# Side-chain swaps in a minibinder against caffeoyl-CoA O-methyltransferase

The target was caffeoyl-CoA O-methyltransferase from Mesangiospermae, possibly a single domain of it.

Target sequence: MQITAIDMNRDTYEIGLPIIQKAGVEHKINFIQSSALSALDELLEDDANRESFDFAFVDADKVNYQKYHERLLQLVKVGGIIVYDNTLWFGTVAMPEEFVKESQKRNRLHIIELNKFLANDDRVQISQVPLGDGITICRQL

Starting binder sequence: SSSEIIREALETLRDLGLGDKAPTYEELTSLASMFSEDDARIIFIHSSDDDDDDDDKKLSAIAWAALIVIVIAAIRESSEQ

Folding the sequences together gives this model.
């Protein structure tokens, strides 16, 4: 089992590292300090990585979720799973815009566009689950 | 044991206020049965908001680490059965 963990901020990984070390699983994790787009593009340069990943979990900058999706579809195998966190965006995607806080409006638009894109993407079968701020589960076809 | 690791990590998420939204032990083990410990390959992508204060950044980092541990331990538990 191999975990590729991608974050531009190593301090985030180091804050959580004691939990990982207590569980005795640090050796299973390959941490990459990089933008996700750069890291995913680098993974795609090696043909052995294509359609070889079983599972991906995304909890990152909402503006880039569709770009991550296009890359993850090439990395995750048929029958594999891609999960996007925060796709209900504090419940705002289901309410009129005038009730949405100003600070939430930009990411709300990105999530609405992602939700429309995923619903029409014949390459995946989707399910949405109201865990946290909403989770979209994509099974690659 | 892997089940003790899973329960501690779920407790961590509950203490962070994510307990109502965390998957159950049964949901984790059911999903994890789809993967093999020997050859499973997994990607986690995370970014924190630049505007978060230090306490919110710590909360997000701890939750993310707990989630990674839960996934690893659930796959290990499923492979041992």
């Amino acid at each position: 089992m191999q975990i590729t963990a991608i974050d531009m901020n190593r301090d985030t990984y180091e804050i959580g590292l004691p939990i990982i070390q207590k569980a005795g699983v640090e050796h299973k994790i390959n941490f990459i300090q990089s933008s996700a787009l750069s890291a995913l593009d680098e993974l795609l340069e090696d043909d052995a990585n294509r359609e070889s990943f079983d599972f991906a979990f995304v909890d990152a900058d909402k503006v880039n979720y569709q770009k991550y999706h296009e890359r993850l579809l090439q990395l995750v195998k048929v029958g594999g799973i891609i999960v996007y966190d925060n796709t209900l965006w504090f419940g705002t995607v289901a309410m009129p815009e005038e009730f949405v806080k100003e600070s939430q409006k930009r990411n709300r638009l990105h999530i609405i566009e992602l939700n429309k894109f995923l619903a029409n993407d014949d390459r995946v079968q989707i399910s949405q689950v109201p865990l946290g701020d909403g989770i979209t589960i994509c099974r690659q076809l | 044991s892997s089940s003790e690791i899973i329960r501690e990590a779920l407790e961590t998420l509950r203490d962070l206020g994510l307990g109502d939204k965390a998957p159950t032990y049964e949901e984790l083990t059911s999903l994890a049965s789809m993967f093999s410990e020997d050859d499973a390959r997994i990607i986690f992508i995370h970014s924190s908001d630049d505007d978060d204060d230090d306490d919110d950044k710590k909360l997000s980092a701890i939750a993310w680490a707990a989630l990674i541990v839960i996934v690893i331990a659930a796959i290990r538990e499923s492979s041992e059965q």

All structures and binding effects described here were computed, and confirming them would take experiments.

## V69F

In the starting binder, which served as the first baseline, V69 of helix 3 rested against target I19, I20 and A23. Swapping it for phenylalanine was predicted to diminish binding. F69 found no lasting contact, and the binder shifted on the target, suggesting that the ring was too bulky for this patch of target helix.

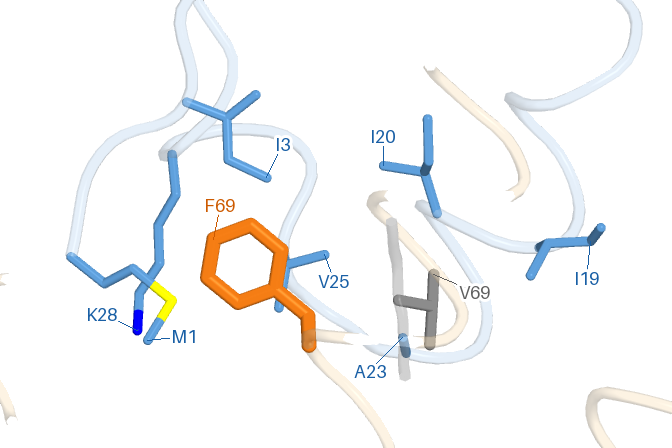
V69F, with the old side chain in gray, the new one in orange and target residues, including I19, I20 and A23, in blue. Only one of the repeated predictions is pictured each time, with dashes for its possible hydrogen bonds; a bond that most other predictions lack is treated as absent in the text.

## I75D

This design put aspartate in place of helix 3 residue I75, which lay against target M1. Predicted binding was weaker. D75 still touched that methionine, but a carboxylate was probably a poorer partner for its nonpolar side chain.

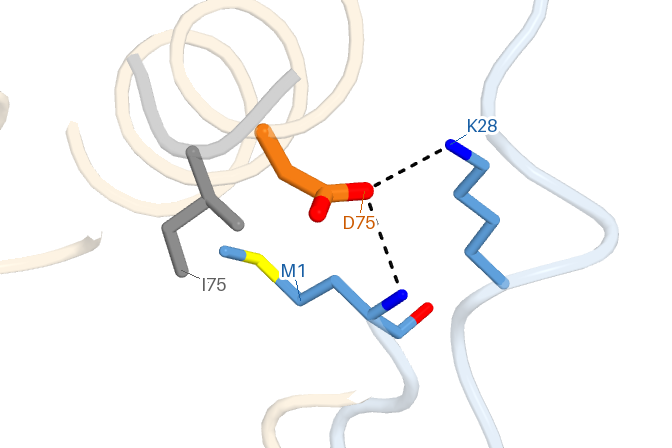
I75D beside target M1 and K28.

## T24E

Binder T24, in helix 2, had no consistent contact with the target. With glutamate there, predicted binding was much stronger, and this design became the baseline.

E24 reached target L131 and I135. Nearby, binder K21 left target G132 for a salt bridge with D85, while binder E27 and L28 met target L131 and F57, respectively. Binder E8 and M34 lost their contacts with target K22 and I81. The longer side chain may have helped seat helix 2 on the nonpolar surface, outweighing the likely repulsion between E24 and target D85.

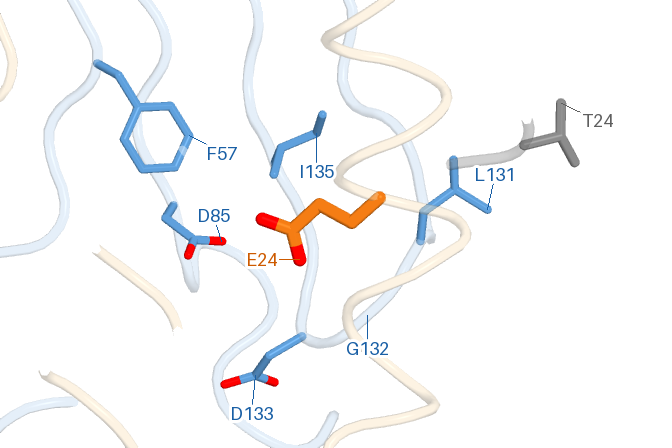
T24E, with the old binder overlaid on the new pose, near target F57, D85, L131 and I135.

## L31P

Further along helix 2, binder L31 leaned on target I137. Proline at this position was computed to be unfavorable. P31 kept no stable contact, so the swap removed nonpolar packing. It may also have distorted the helix, since proline cannot donate a backbone hydrogen bond.

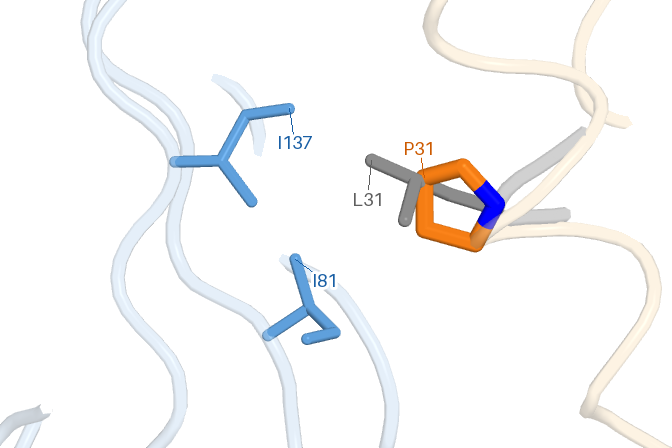
L31P near target I81 and I137.

## D38E

The binder's loop residue D38 shared a backbone hydrogen bond with target M1. Lengthening it to glutamate left predicted binding about the same, and the baseline stood. E38 kept the bond, which did not involve the side chain.

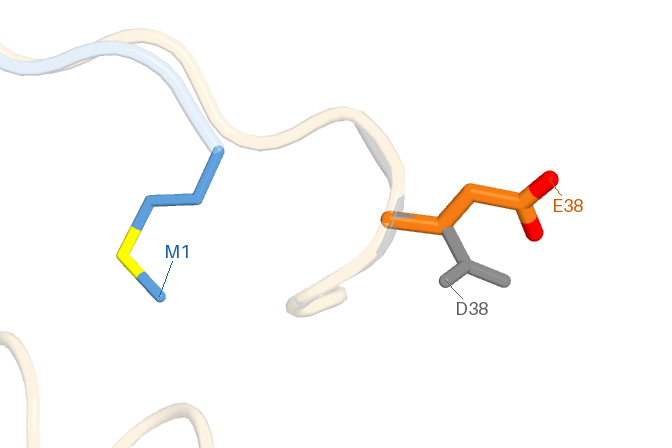
D38E next to target M1.

## D39S

Next in the binder loop, D39 only grazed target M1 and D54. The swap to serine was computed to be roughly neutral and was not kept. S39 just brushed target D54, so the charge had probably contributed little.

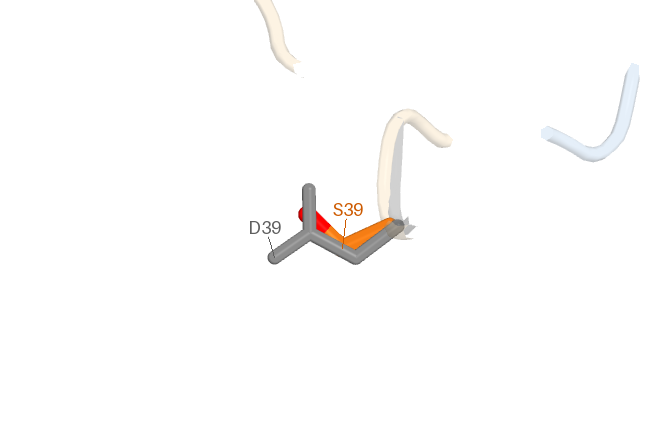
D39S, with no target residue near enough to be shown.

## I5L

In helix 1, binder I5 made only glancing contact with target A23. Leucine brought no clear change in predicted binding and was set aside. L5 settled against that alanine, while binder I45 lost touch with target L72. The added packing was perhaps too minor to matter.

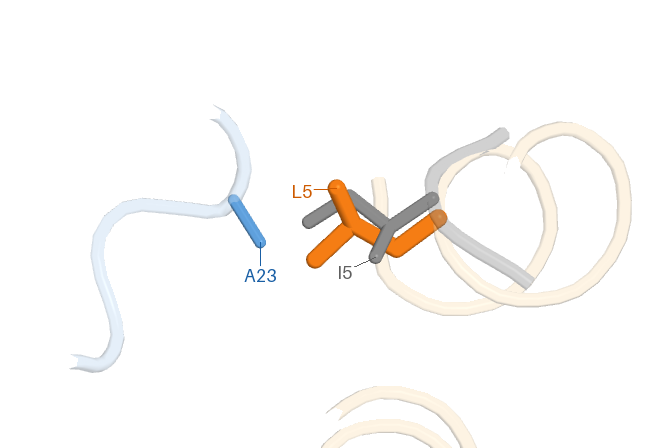
I5L alongside target A23.

## R76E

This swap reversed the charge of helix 3 residue R76, which touched target M1 in the baseline. It was predicted neither to boost nor to diminish binding, and arginine stayed. E76 formed a salt bridge with target K28. Such pairs often gain little when exposed to water, which may have been the case near the binder's end.

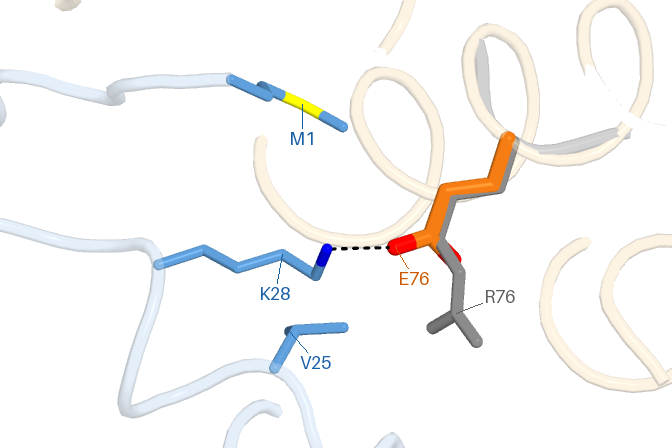
R76E with target M1, V25 and K28.

## H46F

On the binder's strand, H46 paired its backbone with target I6, hydrogen bonded to D7 and touched D59. Predicted binding was similar with phenylalanine, so the baseline was retained. F46 preserved the backbone pairing but traded the polar partners for target F57. Binder W64 also moved from target A5 and I6 to T12 and D59, and the gains and losses plausibly cancelled.

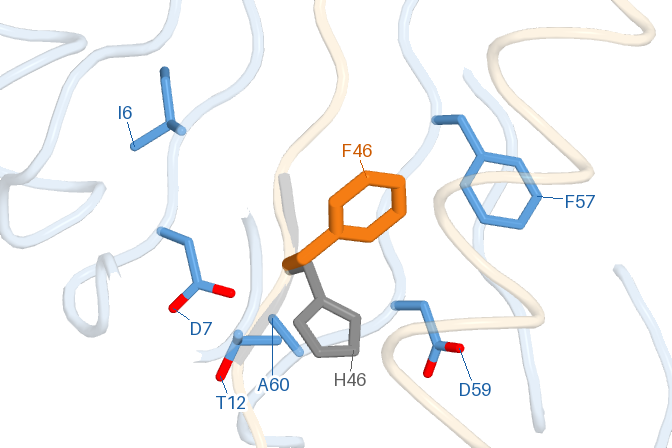
H46F among target I6, D7, F57 and D59.

## S48N

Just beyond the strand, binder S48 scarcely reached target T12. Asparagine was computed to make little difference and was not adopted. N48 hydrogen bonded to that threonine, possibly gaining no more than it gave up in bonds to water.

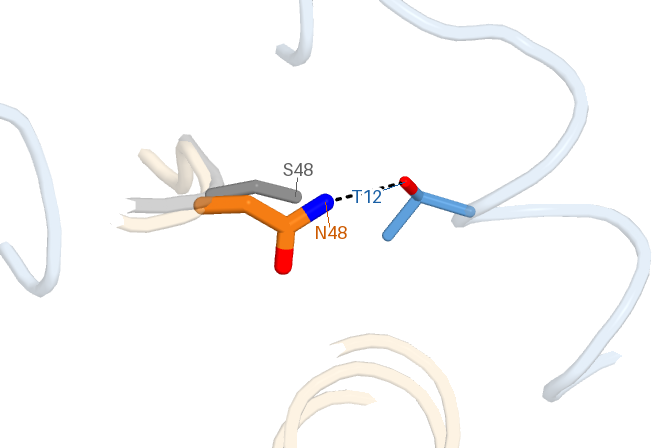
S48N close to target T12.

## I72V

Binder I72, in helix 3, nestled among target M1, I3, V25, K28 and I29. Trimming it to valine had no appreciable effect on predicted binding, and isoleucine remained. V72 lost target K28 and I29 but held M1, I3 and V25, which apparently supplied enough nonpolar contact.

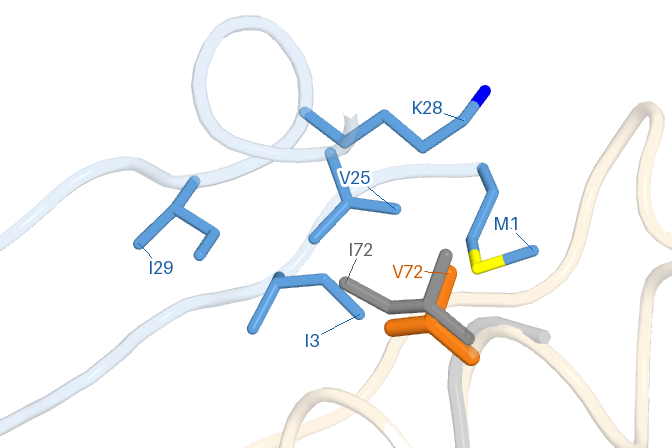
I72V surrounded by target M1, I3, V25, K28 and I29.

## I42R

The binder's strand residue I42 made backbone hydrogen bonds with target Q2 and T4, and its side chain sat against I3 and F55. Arginine here was predicted to diminish binding sharply.

R42 retained the backbone bonds and target F55 but lost I3. Elsewhere, the salt bridge from binder K21 to target D85 disappeared, as did hydrogen bonds from binder E37 and R41 to target M1 and Q2. The likely cause was a long, charged side chain in a nonpolar site, a cost that backbone pairing could not offset.

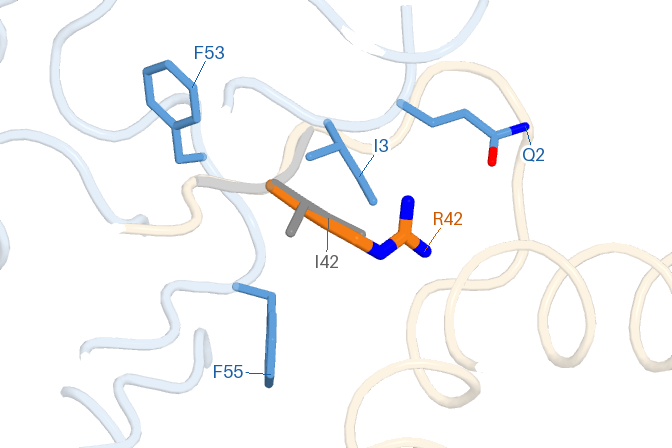
I42R with target Q2, I3, F53 and F55.

## A40T

Binder A40, in the loop leading into the strand, bonded through its backbone to target Q2. With threonine, predicted binding was essentially unchanged, and the swap was not carried forward. T40 kept that bond and added contact with target D54, so there seemed to be room for a slightly larger residue.

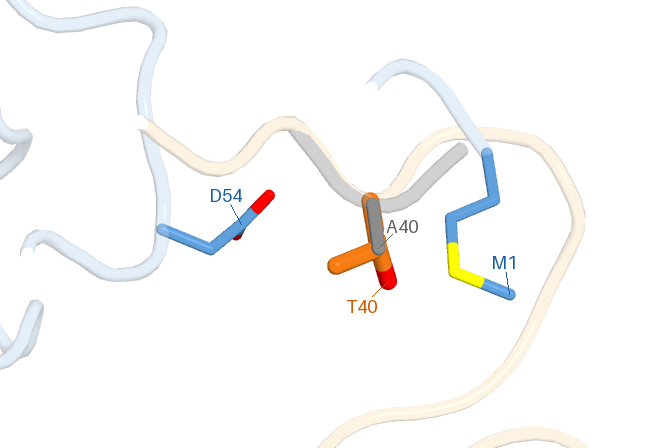
A40T near target M1 and D54.

## I42V

This design shortened binder I42, the strand residue lying against target I3 and F55, to valine. The swap was computed to be about neutral, leaving the baseline in place. V42 maintained both contacts and the backbone bonds to target Q2 and T4. Together with the arginine result, this suggested that a compact nonpolar side chain mattered more than isoleucine's extra carbon.

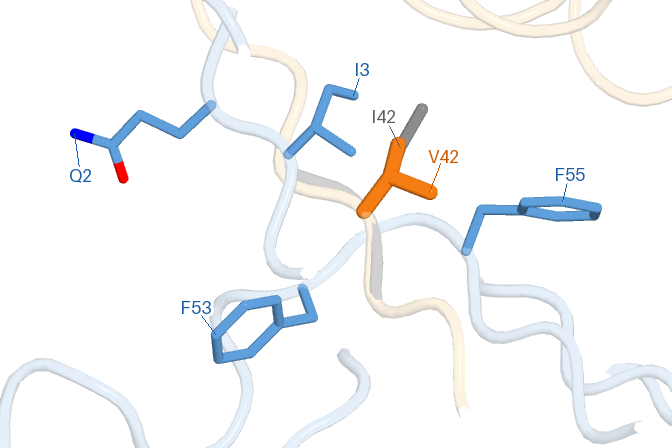
I42V with target Q2, I3, F53 and F55.

## A40F

Phenylalanine replaced the binder's loop residue A40, whose contact had been a backbone bond to target Q2. Predicted binding was much weaker.

F40 kept the bond and pressed against target D54 and F55. However, binder F35 lost target F55, and binder I72 lost target K28 and I29. Since threonine had been tolerated, the problem was probably size: the ring may have displaced F35 and unsettled the surrounding packing.

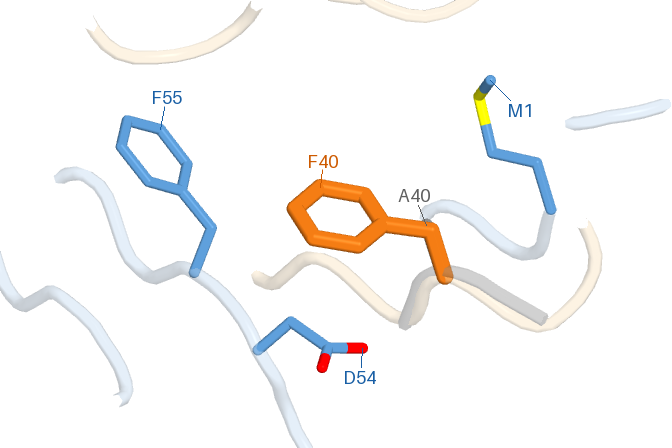
A40F beside target M1, D54 and F55.

## P23R

Binder P23, in helix 2, only skimmed target L131. The swap to arginine was predicted to boost binding, and it joined T24E in the baseline.

R23 hardly touched target L131 either, so its own contacts did not explain the gain. Binder K21 added a salt bridge to target D59, and binder D20 and L28 picked up target G132 and I135, while binder E24 lost target L131. Removing proline, or adding positive charge among acidic neighbors, may have let helix 2 settle differently.

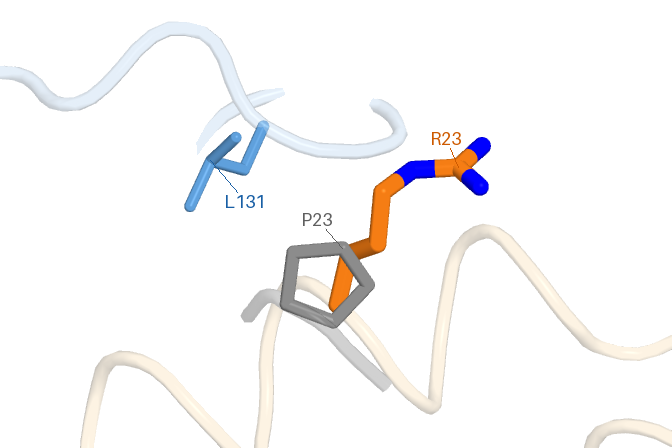
P23R near target L131.

## S47W

At the end of the binder's strand, S47 paired with the backbone of target D59, touched A60 and hydrogen bonded to the backbone of D61. Predicted binding held about level with tryptophan, so serine was kept. W47 retained the pairing and lay against target M8, A60 and D61. The wider packing may have just compensated for the lost hydrogen bond.

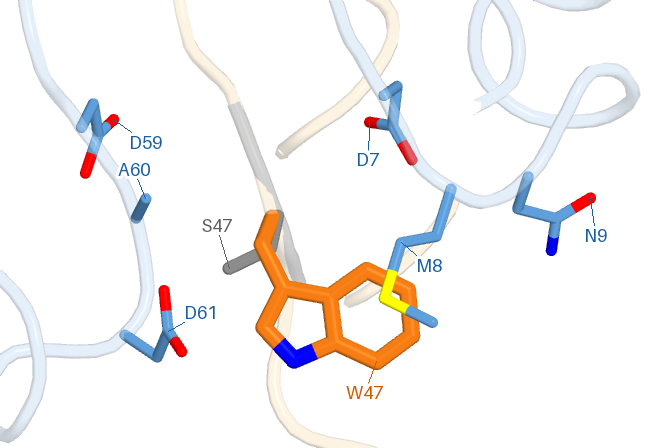
S47W among target M8, D59, A60 and D61.

## The final design: T24E and P23R

The best design overall carried T24E and P23R, and its predicted binding was much stronger than that of the starting binder. Its interface was modelled with confidence.

Final binder sequence: SSSEIIREALETLRDLGLGDKAREYEELTSLASMFSEDDARIIFIHSSDDDDDDDDKKLSAIAWAALIVIVIAAIRESSEQ

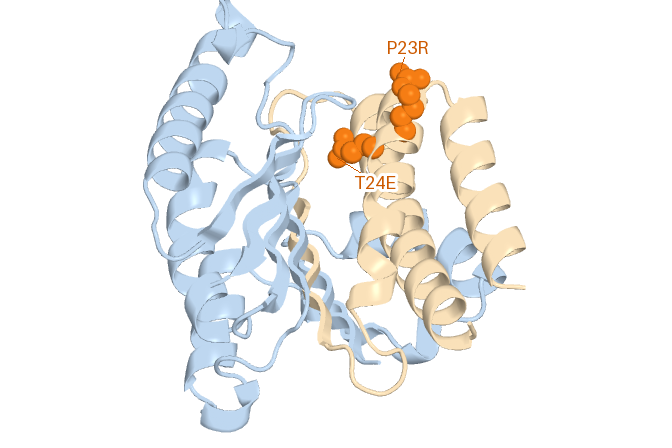
The whole final complex, with the target in pale blue, the binder in pale orange and the side chains changed by T24E and P23R as orange spheres.

The predictions favored a binder whose strand, R41 to S47, paired along both edges with target strands, running beside target Q2 to I6 and D54 to D59. Nonpolar side chains at binder positions 42 to 45 added packing. Position 42 suited isoleucine or valine, whereas 46 and 47 accepted phenylalanine and tryptophan, respectively, without benefit.

Binder helix 3 covered nonpolar target surface through residues including W64, A65, V69, I72 and I75. The models preferred valine to a large ring at 69 and isoleucine to an acid at 75, and allowed isoleucine or valine at 72. Both predicted gains came from helix 2, where glutamate at 24 and arginine at 23 accompanied salt bridges from binder K21 to target D59 and D85, and packing of binder L28 against target F57 and I135.

The swaps to avoid, by these predictions, were arginine at binder position 42, aspartate at 75, phenylalanine at 40 or 69, and proline at 31. An added polar contact at 48 or 76 was not enough to strengthen predicted binding.